# Side-chain replacements in a minibinder against a KTSC domain protein

The starting design is an 85-residue minibinder that rests on its target through helix 3, helix 4 and the loop between them. The target is a KTSC domain-containing protein from Pseudomonadota, possibly a single domain of it. Nothing here has been assayed: all structures and effects on binding are model predictions.

Target sequence: MNTETKERPVIAMDKVESSQIAAIGHHPETNTLAIQFAARSGTGSIYHYSNFTAEDFAAFKGAESIGSHFGKVIKPNPEKYPFVKVWPALPEAV

Starting design: QPISEARIKKFAKEAGVSPEAAQVAMAIIKKHNVTNEKQLDAVFDEVRDKLLFGDGSGSSGYYSWDELQKVIDMLYKIEDWFKNQ

The two are predicted to dock like this:
Amino acid sequence: MNTETKERPVIAMDKVESSQIAAIGHHPETNTLAIQFAARSGTGSIYHYSNFTAEDFAAFKGAESIGSHFGKVIKPNPEKYPFVKVWPALPEAV
Amino acid sequence: QPISEARIKKFAKEAGVSPEAAQVAMAIIKKHNVTNEKQLDAVFDEVRDKLLFGDGSGSSGYYSWDELQKVIDMLYKIEDWFKNQ
């Protein structure tokens, strides 16, 4: 069952209206934003952003344009919001 | 029918894409041996990941969201060219 090798919590995401972003979610206990990017072929990649408070998520989710907010507020600030690609990822037992 | 490097560069210039970002997109187009518009779907996805995140290093965030949109416009021009062949 649990192999003790998994590093990331699963974060529930809701679909959004954006040409480049398919879904976003938030795990408030860890201040973690999850973003799934749109894909024209297959399933989009998923990234987690750290230091992303509930206030930050409310502003993001409520933005007039999800894509524009990401590009202007989140993406340009990697020191404030460090990120990691969490999917696709290979399990260690692959 | 393959698309020439010269035509790709022309579309990049028309879309306002920097030479550096154009080379990234060109390498991905070449890697996929694109000969029709259906093969561009994977190119769109890979270009986005590469420009936004690179090889997973912090320097991969070097390209802006605005530069990504210009490269997407460049890819739309290529897609339209294939559809009109």

At one end of the interface, binder Asp41 and Glu79 form salt bridges with target Arg40, binder Phe44 lies against that arginine, and binder Asp45 hydrogen-bonds to the target backbone at Arg40 and Ser41. Further along helix 3, binder Arg48, Leu52 and Phe53 gather around target Phe37. On helix 4, binder Trp65 covers target Gln20, Gly67, Phe70 and Gly71.

Design 1. If we introduce R48Q and F53L in helix 3, predicted binding holds about steady. Gln48 keeps the arginine's hydrogen bond to the backbone of target Ala38 but leaves target Phe37. Leu53 retains target Tyr47, gives up Phe37 and Phe83, and reaches Lys85. A new hydrogen bond from binder Gln69 to target Gln20 may offset the losses. The starting design remains the current lead.

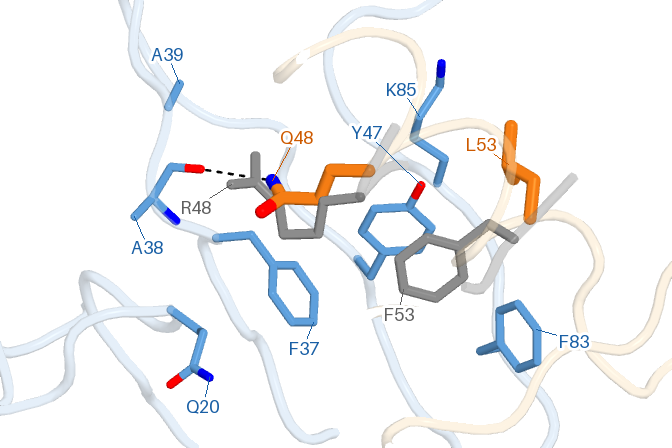
R48Q and F53L, with old side chains in gray, new ones in orange, and target residues including Phe37, Ala38, Tyr47 and Lys85 in blue. Here and below, any dashes link polar atoms that lie close in one sampled model; the text counts only contacts that most of the models share.

Design 2. We try K9R in helix 1 and G56D in the loop; binding rises, per the model. Neither position holds a lasting contact with the target before or after, so the contacts do not explain the gain. Both replacements enter the current lead.

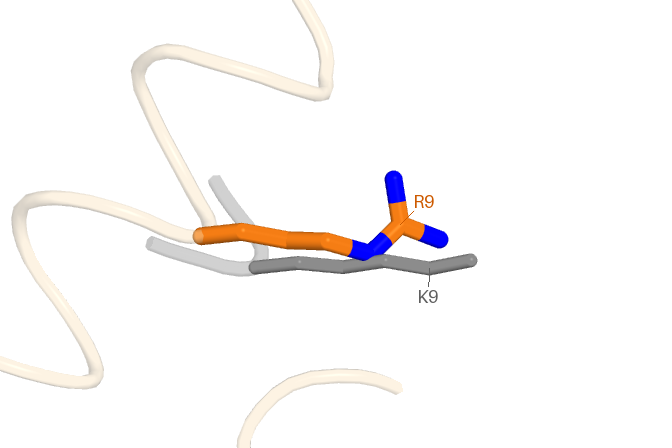
K9R, with no target residue near enough to draw.

Design 3. Following D49M in helix 3 and S57G in the loop, the complex shows improved predicted binding. In the current lead, Asp49 hydrogen-bonds to target Ser45 and pairs with target Lys85, whereas Met49 lies against the rings of target Phe37 and Tyr47. Gly57 adds a backbone hydrogen bond to that tyrosine, where serine had no stable contact. Binder Arg48 also shifts from target Phe37 toward Gln20 and Ala38. A flexible nonpolar chain plausibly suits this aromatic surface, and glycine may let the loop approach, but their contributions cannot be separated. Both are carried forward.

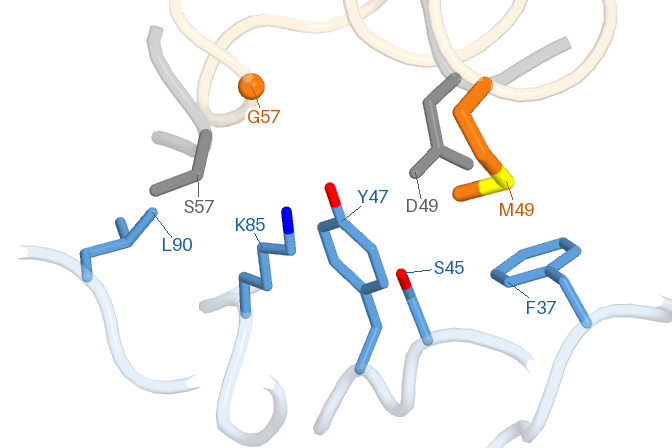
D49M and S57G with target Phe37, Ser45, Tyr47 and Lys85.

Design 4. If we introduce L51F in helix 3, modelled binding stays about the same. Leu51 has no persistent partner on the target, and the larger ring only grazes target Lys75, probably burying too little surface to matter. The replacement is not kept.

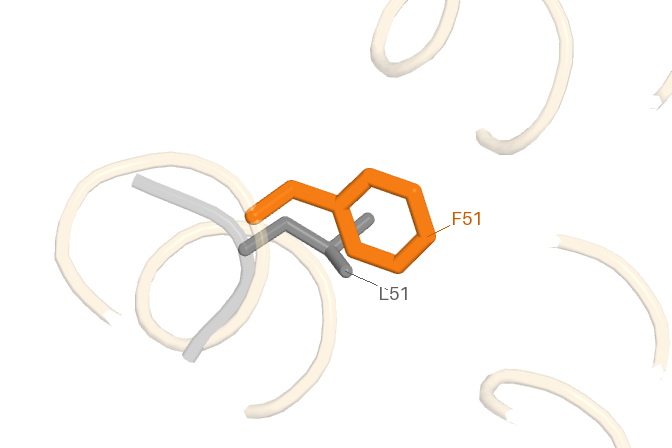
L51F, with no target residue within drawing distance.

Design 5. We try D45E in helix 3; computed binding drops sharply. Asp45 fits against target Ala39 and Arg40 and hydrogen-bonds to the backbone of Arg40 and Ser41. Glu45 loses those bonds and merely brushes target Ala39 and Ser45. Since the charge is unchanged, the likely cause is reach: an extra methylene carries the carboxylate out of register with the target loop. The current lead keeps Asp45.

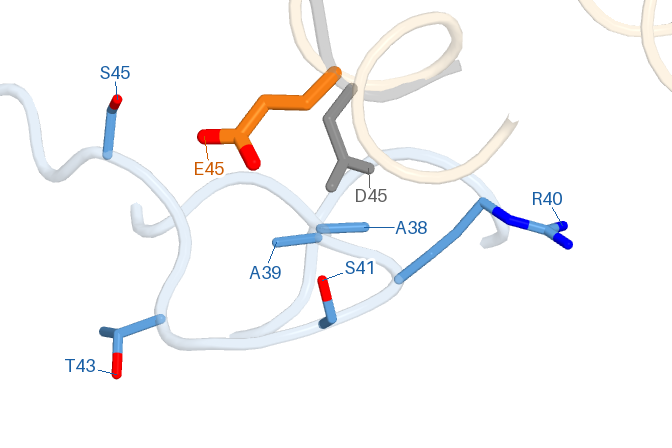
D45E with target Ala39, Arg40, Ser41 and Ser45.

Design 6. Following F53L alone, predicted binding is severely impaired. Phe53 spans target Phe37, Tyr47 and Phe83, while leucine reaches only Tyr47, and binder Trp65 loses its hydrogen bond to the backbone of target Gly67. Leucine seems to fill this aromatic patch poorly here. It is tolerated in design 1, however, so its cost apparently depends on the surrounding binder residues. Phe53 stays.

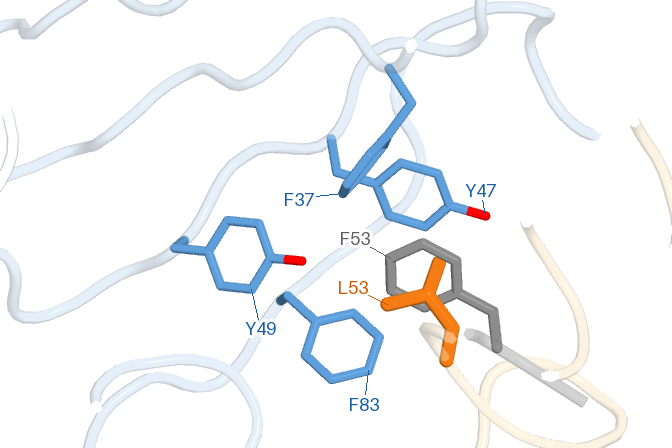
F53L with target Phe37, Tyr47, Tyr49 and Phe83.

Design 7. If we introduce D41N and F53Y in helix 3, the model gives looser binding. Asn41 trades the salt bridge with target Arg40 for a hydrogen bond to the backbone of target Ser41. Tyr53 hydrogen-bonds to target Tyr49 and meets Lys75 and Phe83, but leaves Phe37 and Tyr47. The binder shifts, and its Phe44 and Asp45 lose contacts with target Arg40. Either the missing charge or the added hydroxyl could drive that movement. Neither replacement is kept.

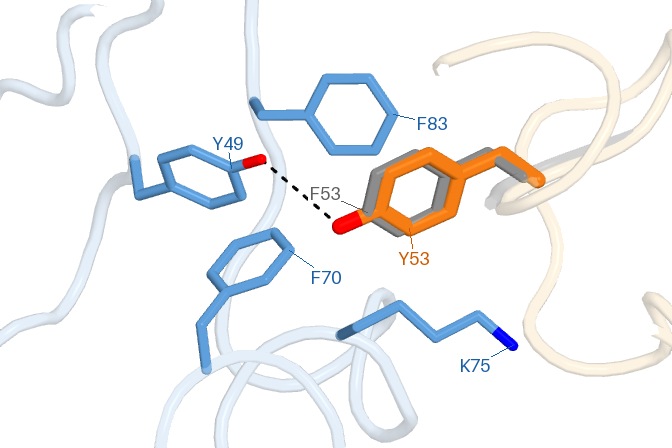
F53Y with target Tyr49, Phe70, Lys75 and Phe83, the old binder overlaid on the new pose.

Design 8. We try L52W and F53L in helix 3; binding holds roughly steady, per the model. Trp52 keeps the leucine's contacts with target Phe37 and Lys75, adds Gln20 and Phe70, and hydrogen-bonds to Lys75 through its own backbone. Leu53 turns from target Tyr47 and Phe83 toward Phe70 and Lys75. Binder Asp66 gains a salt bridge with target Lys72, while binder Met49 and Trp65 give up some earlier contacts. Comparison with design 6 suggests that the large indole compensates for its smaller neighbor. The current lead is unchanged.

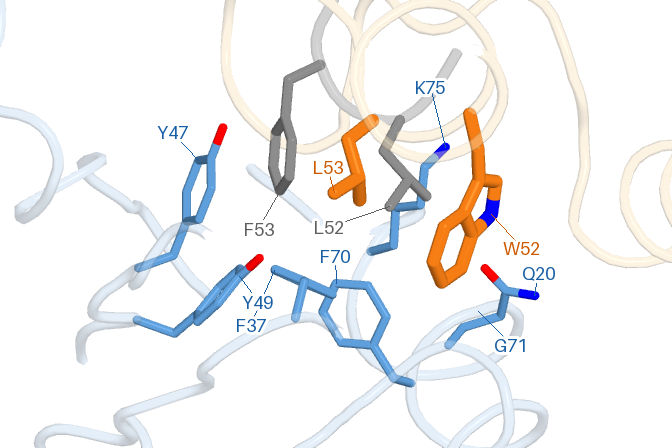
L52W and F53L with target Gln20, Phe37, Tyr47, Phe70 and Lys75.

Design 9. Following F44Y in helix 3 and S60Y in the loop, the complex shows much weaker modelled binding. Tyr44 stays against target Arg40 and adds a hydrogen bond to it, and Tyr60 extends the serine's contact with target Pro78 to Phe83. Yet binder Asp45 no longer nestles against target Arg40, nor binder Arg48 against target Gln20 and Ala38. The added bulk may disturb the neighboring fit, though neither tyrosine can be singled out. Both are discarded.

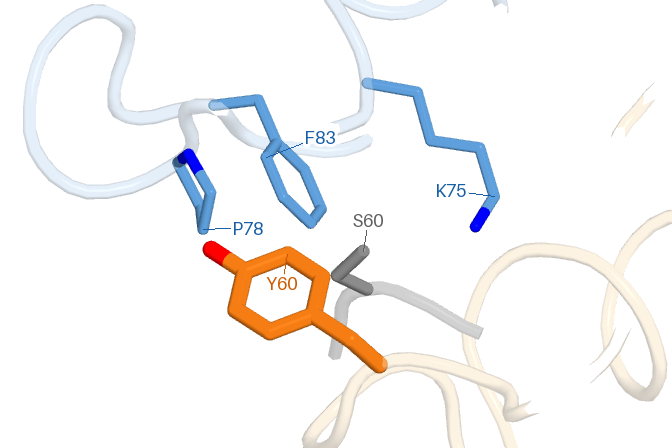
S60Y with target Lys75, Pro78 and Phe83.

Design 10. If we introduce F53R in helix 3 and I72V in helix 4, expected binding is far looser. The model cannot place the binder reliably, so new contacts are unknown. Ile72 only skims target Gln20, whereas Phe53 sits among target Phe37, Tyr47 and Phe83. Burying a charge there is a plausible cause, but it is not tested alone. The current lead stands.

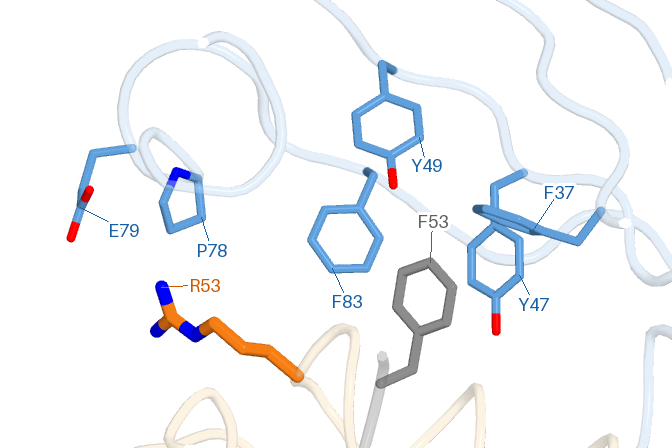
F53R with target Phe37, Tyr47, Tyr49 and Phe83.

Design 11. We try D41M in helix 3 and G61S in the loop; predicted binding falls steeply, and no dependable pose emerges. Methionine cannot replace the salt bridge from Asp41 to target Arg40. Gly61 has only a marginal contact with target Lys75, but serine could restrict the loop's shape. Neither replacement is retained.

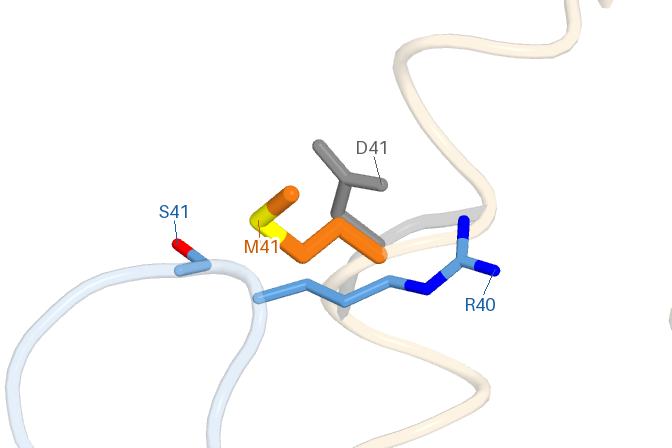
D41M, overlaid on the earlier pose, with target Arg40 and Ser41.

Design 12. Following R48V in helix 3 and W65Y in helix 4, computed binding is greatly impaired, and the binder's position becomes uncertain. Valine lacks the reach and polar groups with which Arg48 bonds to target Gln20 and the Ala38 backbone. Tyrosine offers less surface than Trp65 to the target helix, where Gly67 and Gly71 leave room for a broad ring. Either loss could be responsible, and both replacements are dropped.

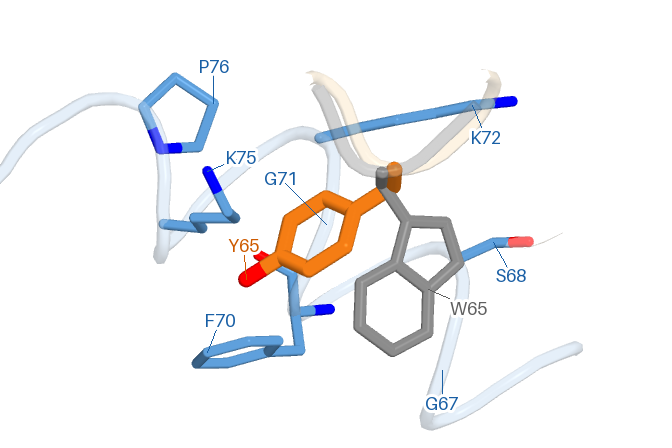
W65Y, overlaid on the earlier pose, with target Gly67, Phe70, Gly71 and Lys75.

Design 13. If we introduce S59V in the loop and W65D in helix 4, the model predicts much looser binding and finds no reliable arrangement. Ser59 only grazes target Phe83. Aspartate puts a small charged group where the indole covered target Phe70 and the nearby glycines. Together with design 12, this points toward a need for Trp65, although neither design isolates it. The current lead is retained.

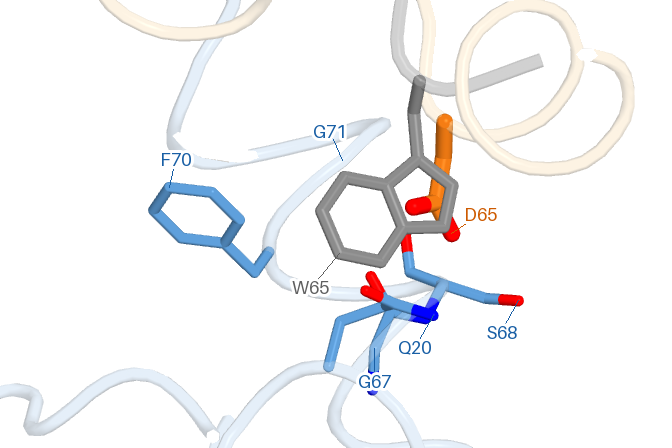
W65D, overlaid on the earlier pose, with target Gln20, Gly67, Phe70 and Gly71.

Design 14. We try S60P in the loop; binding to the target rises, per the model. Serine and proline both rest against target Pro78, so no new partner accounts for the gain. Proline may hold the loop in a favorable shape, or offer a compact nonpolar surface to the target's ring. S60P joins the current lead.

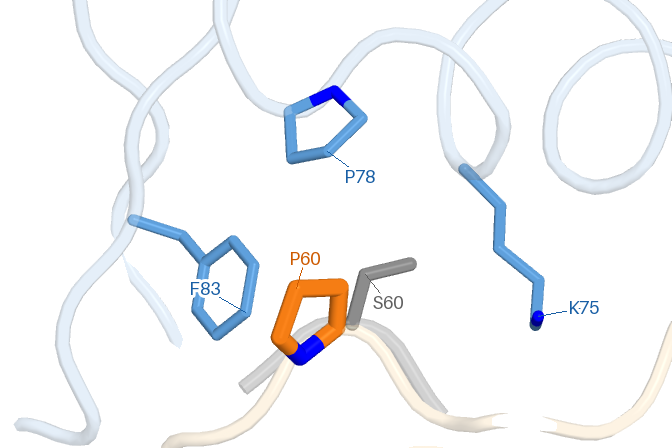
S60P with target Lys75, Pro78 and Phe83.

Design 15. Following D41S in helix 3 and S59G in the loop, the complex shows impaired predicted binding. Ser41 still lies against target Arg40 but forms no salt bridge, while position 59 keeps its faint contact with target Phe83. The lost charge pair is the visible difference, though a more flexible loop could also contribute. Neither replacement is adopted.

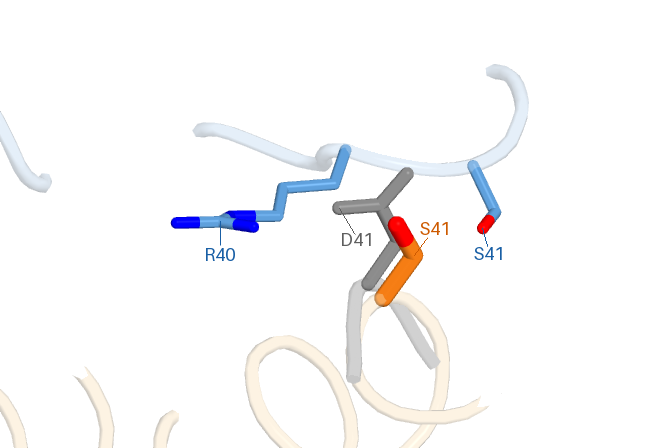
D41S with target Arg40 and Ser41.

Design 16. If we introduce F44L in helix 3 and Y76A in helix 4, modelled binding is far weaker, with no trustworthy placement. In the current lead, Phe44 lies against target Arg40 and Tyr76 lightly touches it. Removing both rings may leave the arginine unsupported or loosen the binder's own helices. Both aromatic residues stay.

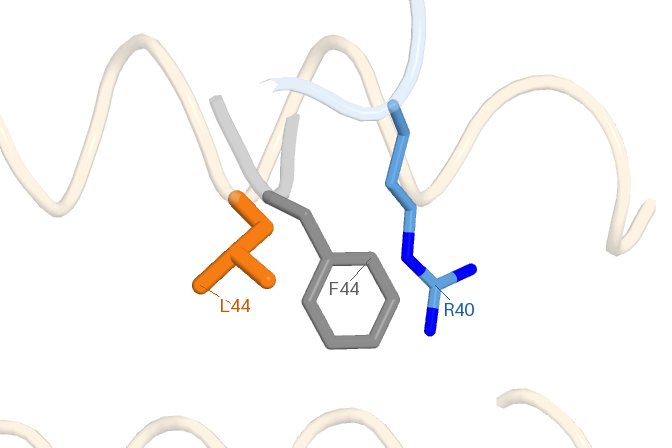
F44L, overlaid on the earlier pose, with target Arg40.

Design 17. We try D56N and G58T in the loop; computed binding is essentially level. Position 56 still has no lasting target contact, and Thr58 brushes target Phe83 as glycine does. These peripheral sites appear to tolerate modest changes. The current lead stays as it is.

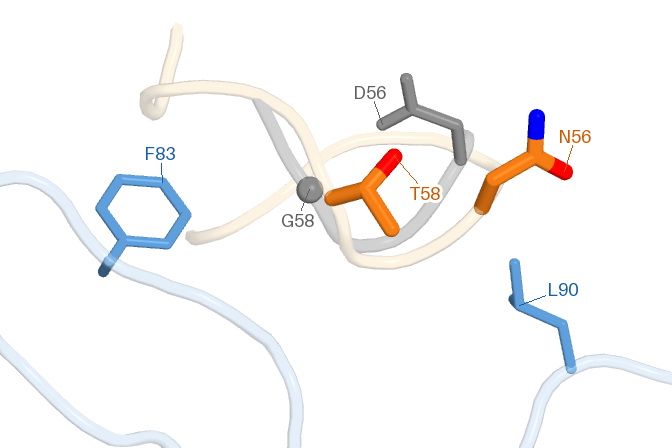
D56N and G58T with target Phe83 and Leu90.

Design 18. Following D41M in helix 3 and Q69M in helix 4, predicted binding is heavily impaired, and the complex cannot be modelled with confidence. Gln69 only skirts target Ser19 and Gln20, while Asp41 supplies a salt bridge to target Arg40. The parallel with design 11 casts suspicion on D41M, though it has a companion each time. Neither replacement is kept.

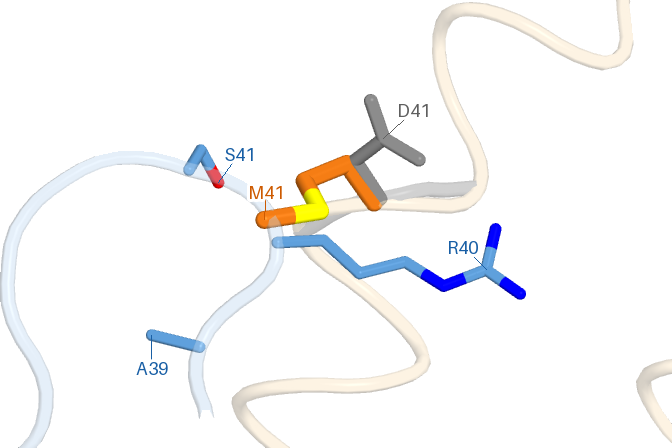
D41M, overlaid on the earlier pose, with target Ala39, Arg40 and Ser41.

The best overall is design 14, which carries K9R, D49M, G56D, S57G and S60P. Its predicted binding is far better than that of the starting design, and its interface is modelled with confidence.

Final design: QPISEARIRKFAKEAGVSPEAAQVAMAIIKKHNVTNEKQLDAVFDEVRMKLLFGDDGGSPGYYSWDELQKVIDMLYKIEDWFKNQ

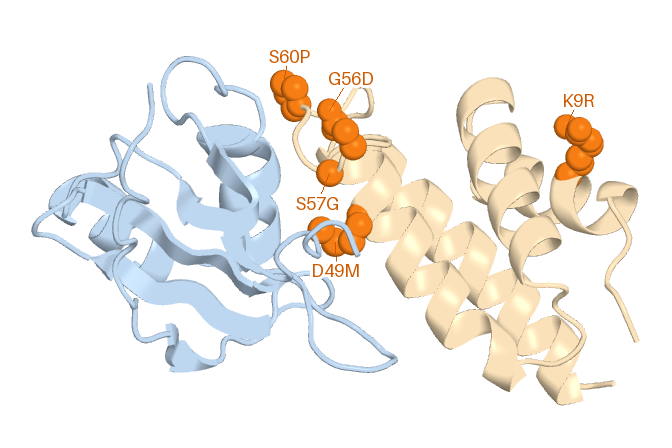
The final complex, with the target in pale blue, the binder in pale orange, and side chains that differ from the start as orange spheres.

The predictions favor a binder that surrounds target Arg40 with acidic residues at binder positions 41 and 79 and phenylalanine at 44. Position 45 needs the short reach of aspartate to bond to the target backbone. Over target Phe37, Tyr47 and Phe83, they favor nonpolar side chains, namely binder Met49, Leu52 and Phe53, with a long hydrogen-bonding residue alongside at 48. The glycine-bearing face of the target helix appears to suit the broad ring of binder Trp65. In the binder's loop, Pro60 is favored against target Pro78, while the backbone at Gly57 and Tyr63 bonds to target Tyr47 and Lys75, respectively.

The predictions argue most directly against lengthening binder Asp45 and against shrinking Phe53 without compensation nearby. Less certainly, because the replacements come in pairs, they disfavor neutralizing Asp41, placing polar or charged groups at 53, and reducing the size of Phe44 or Trp65. Added bulk brings no predicted benefit where its new contacts come at the expense of existing ones.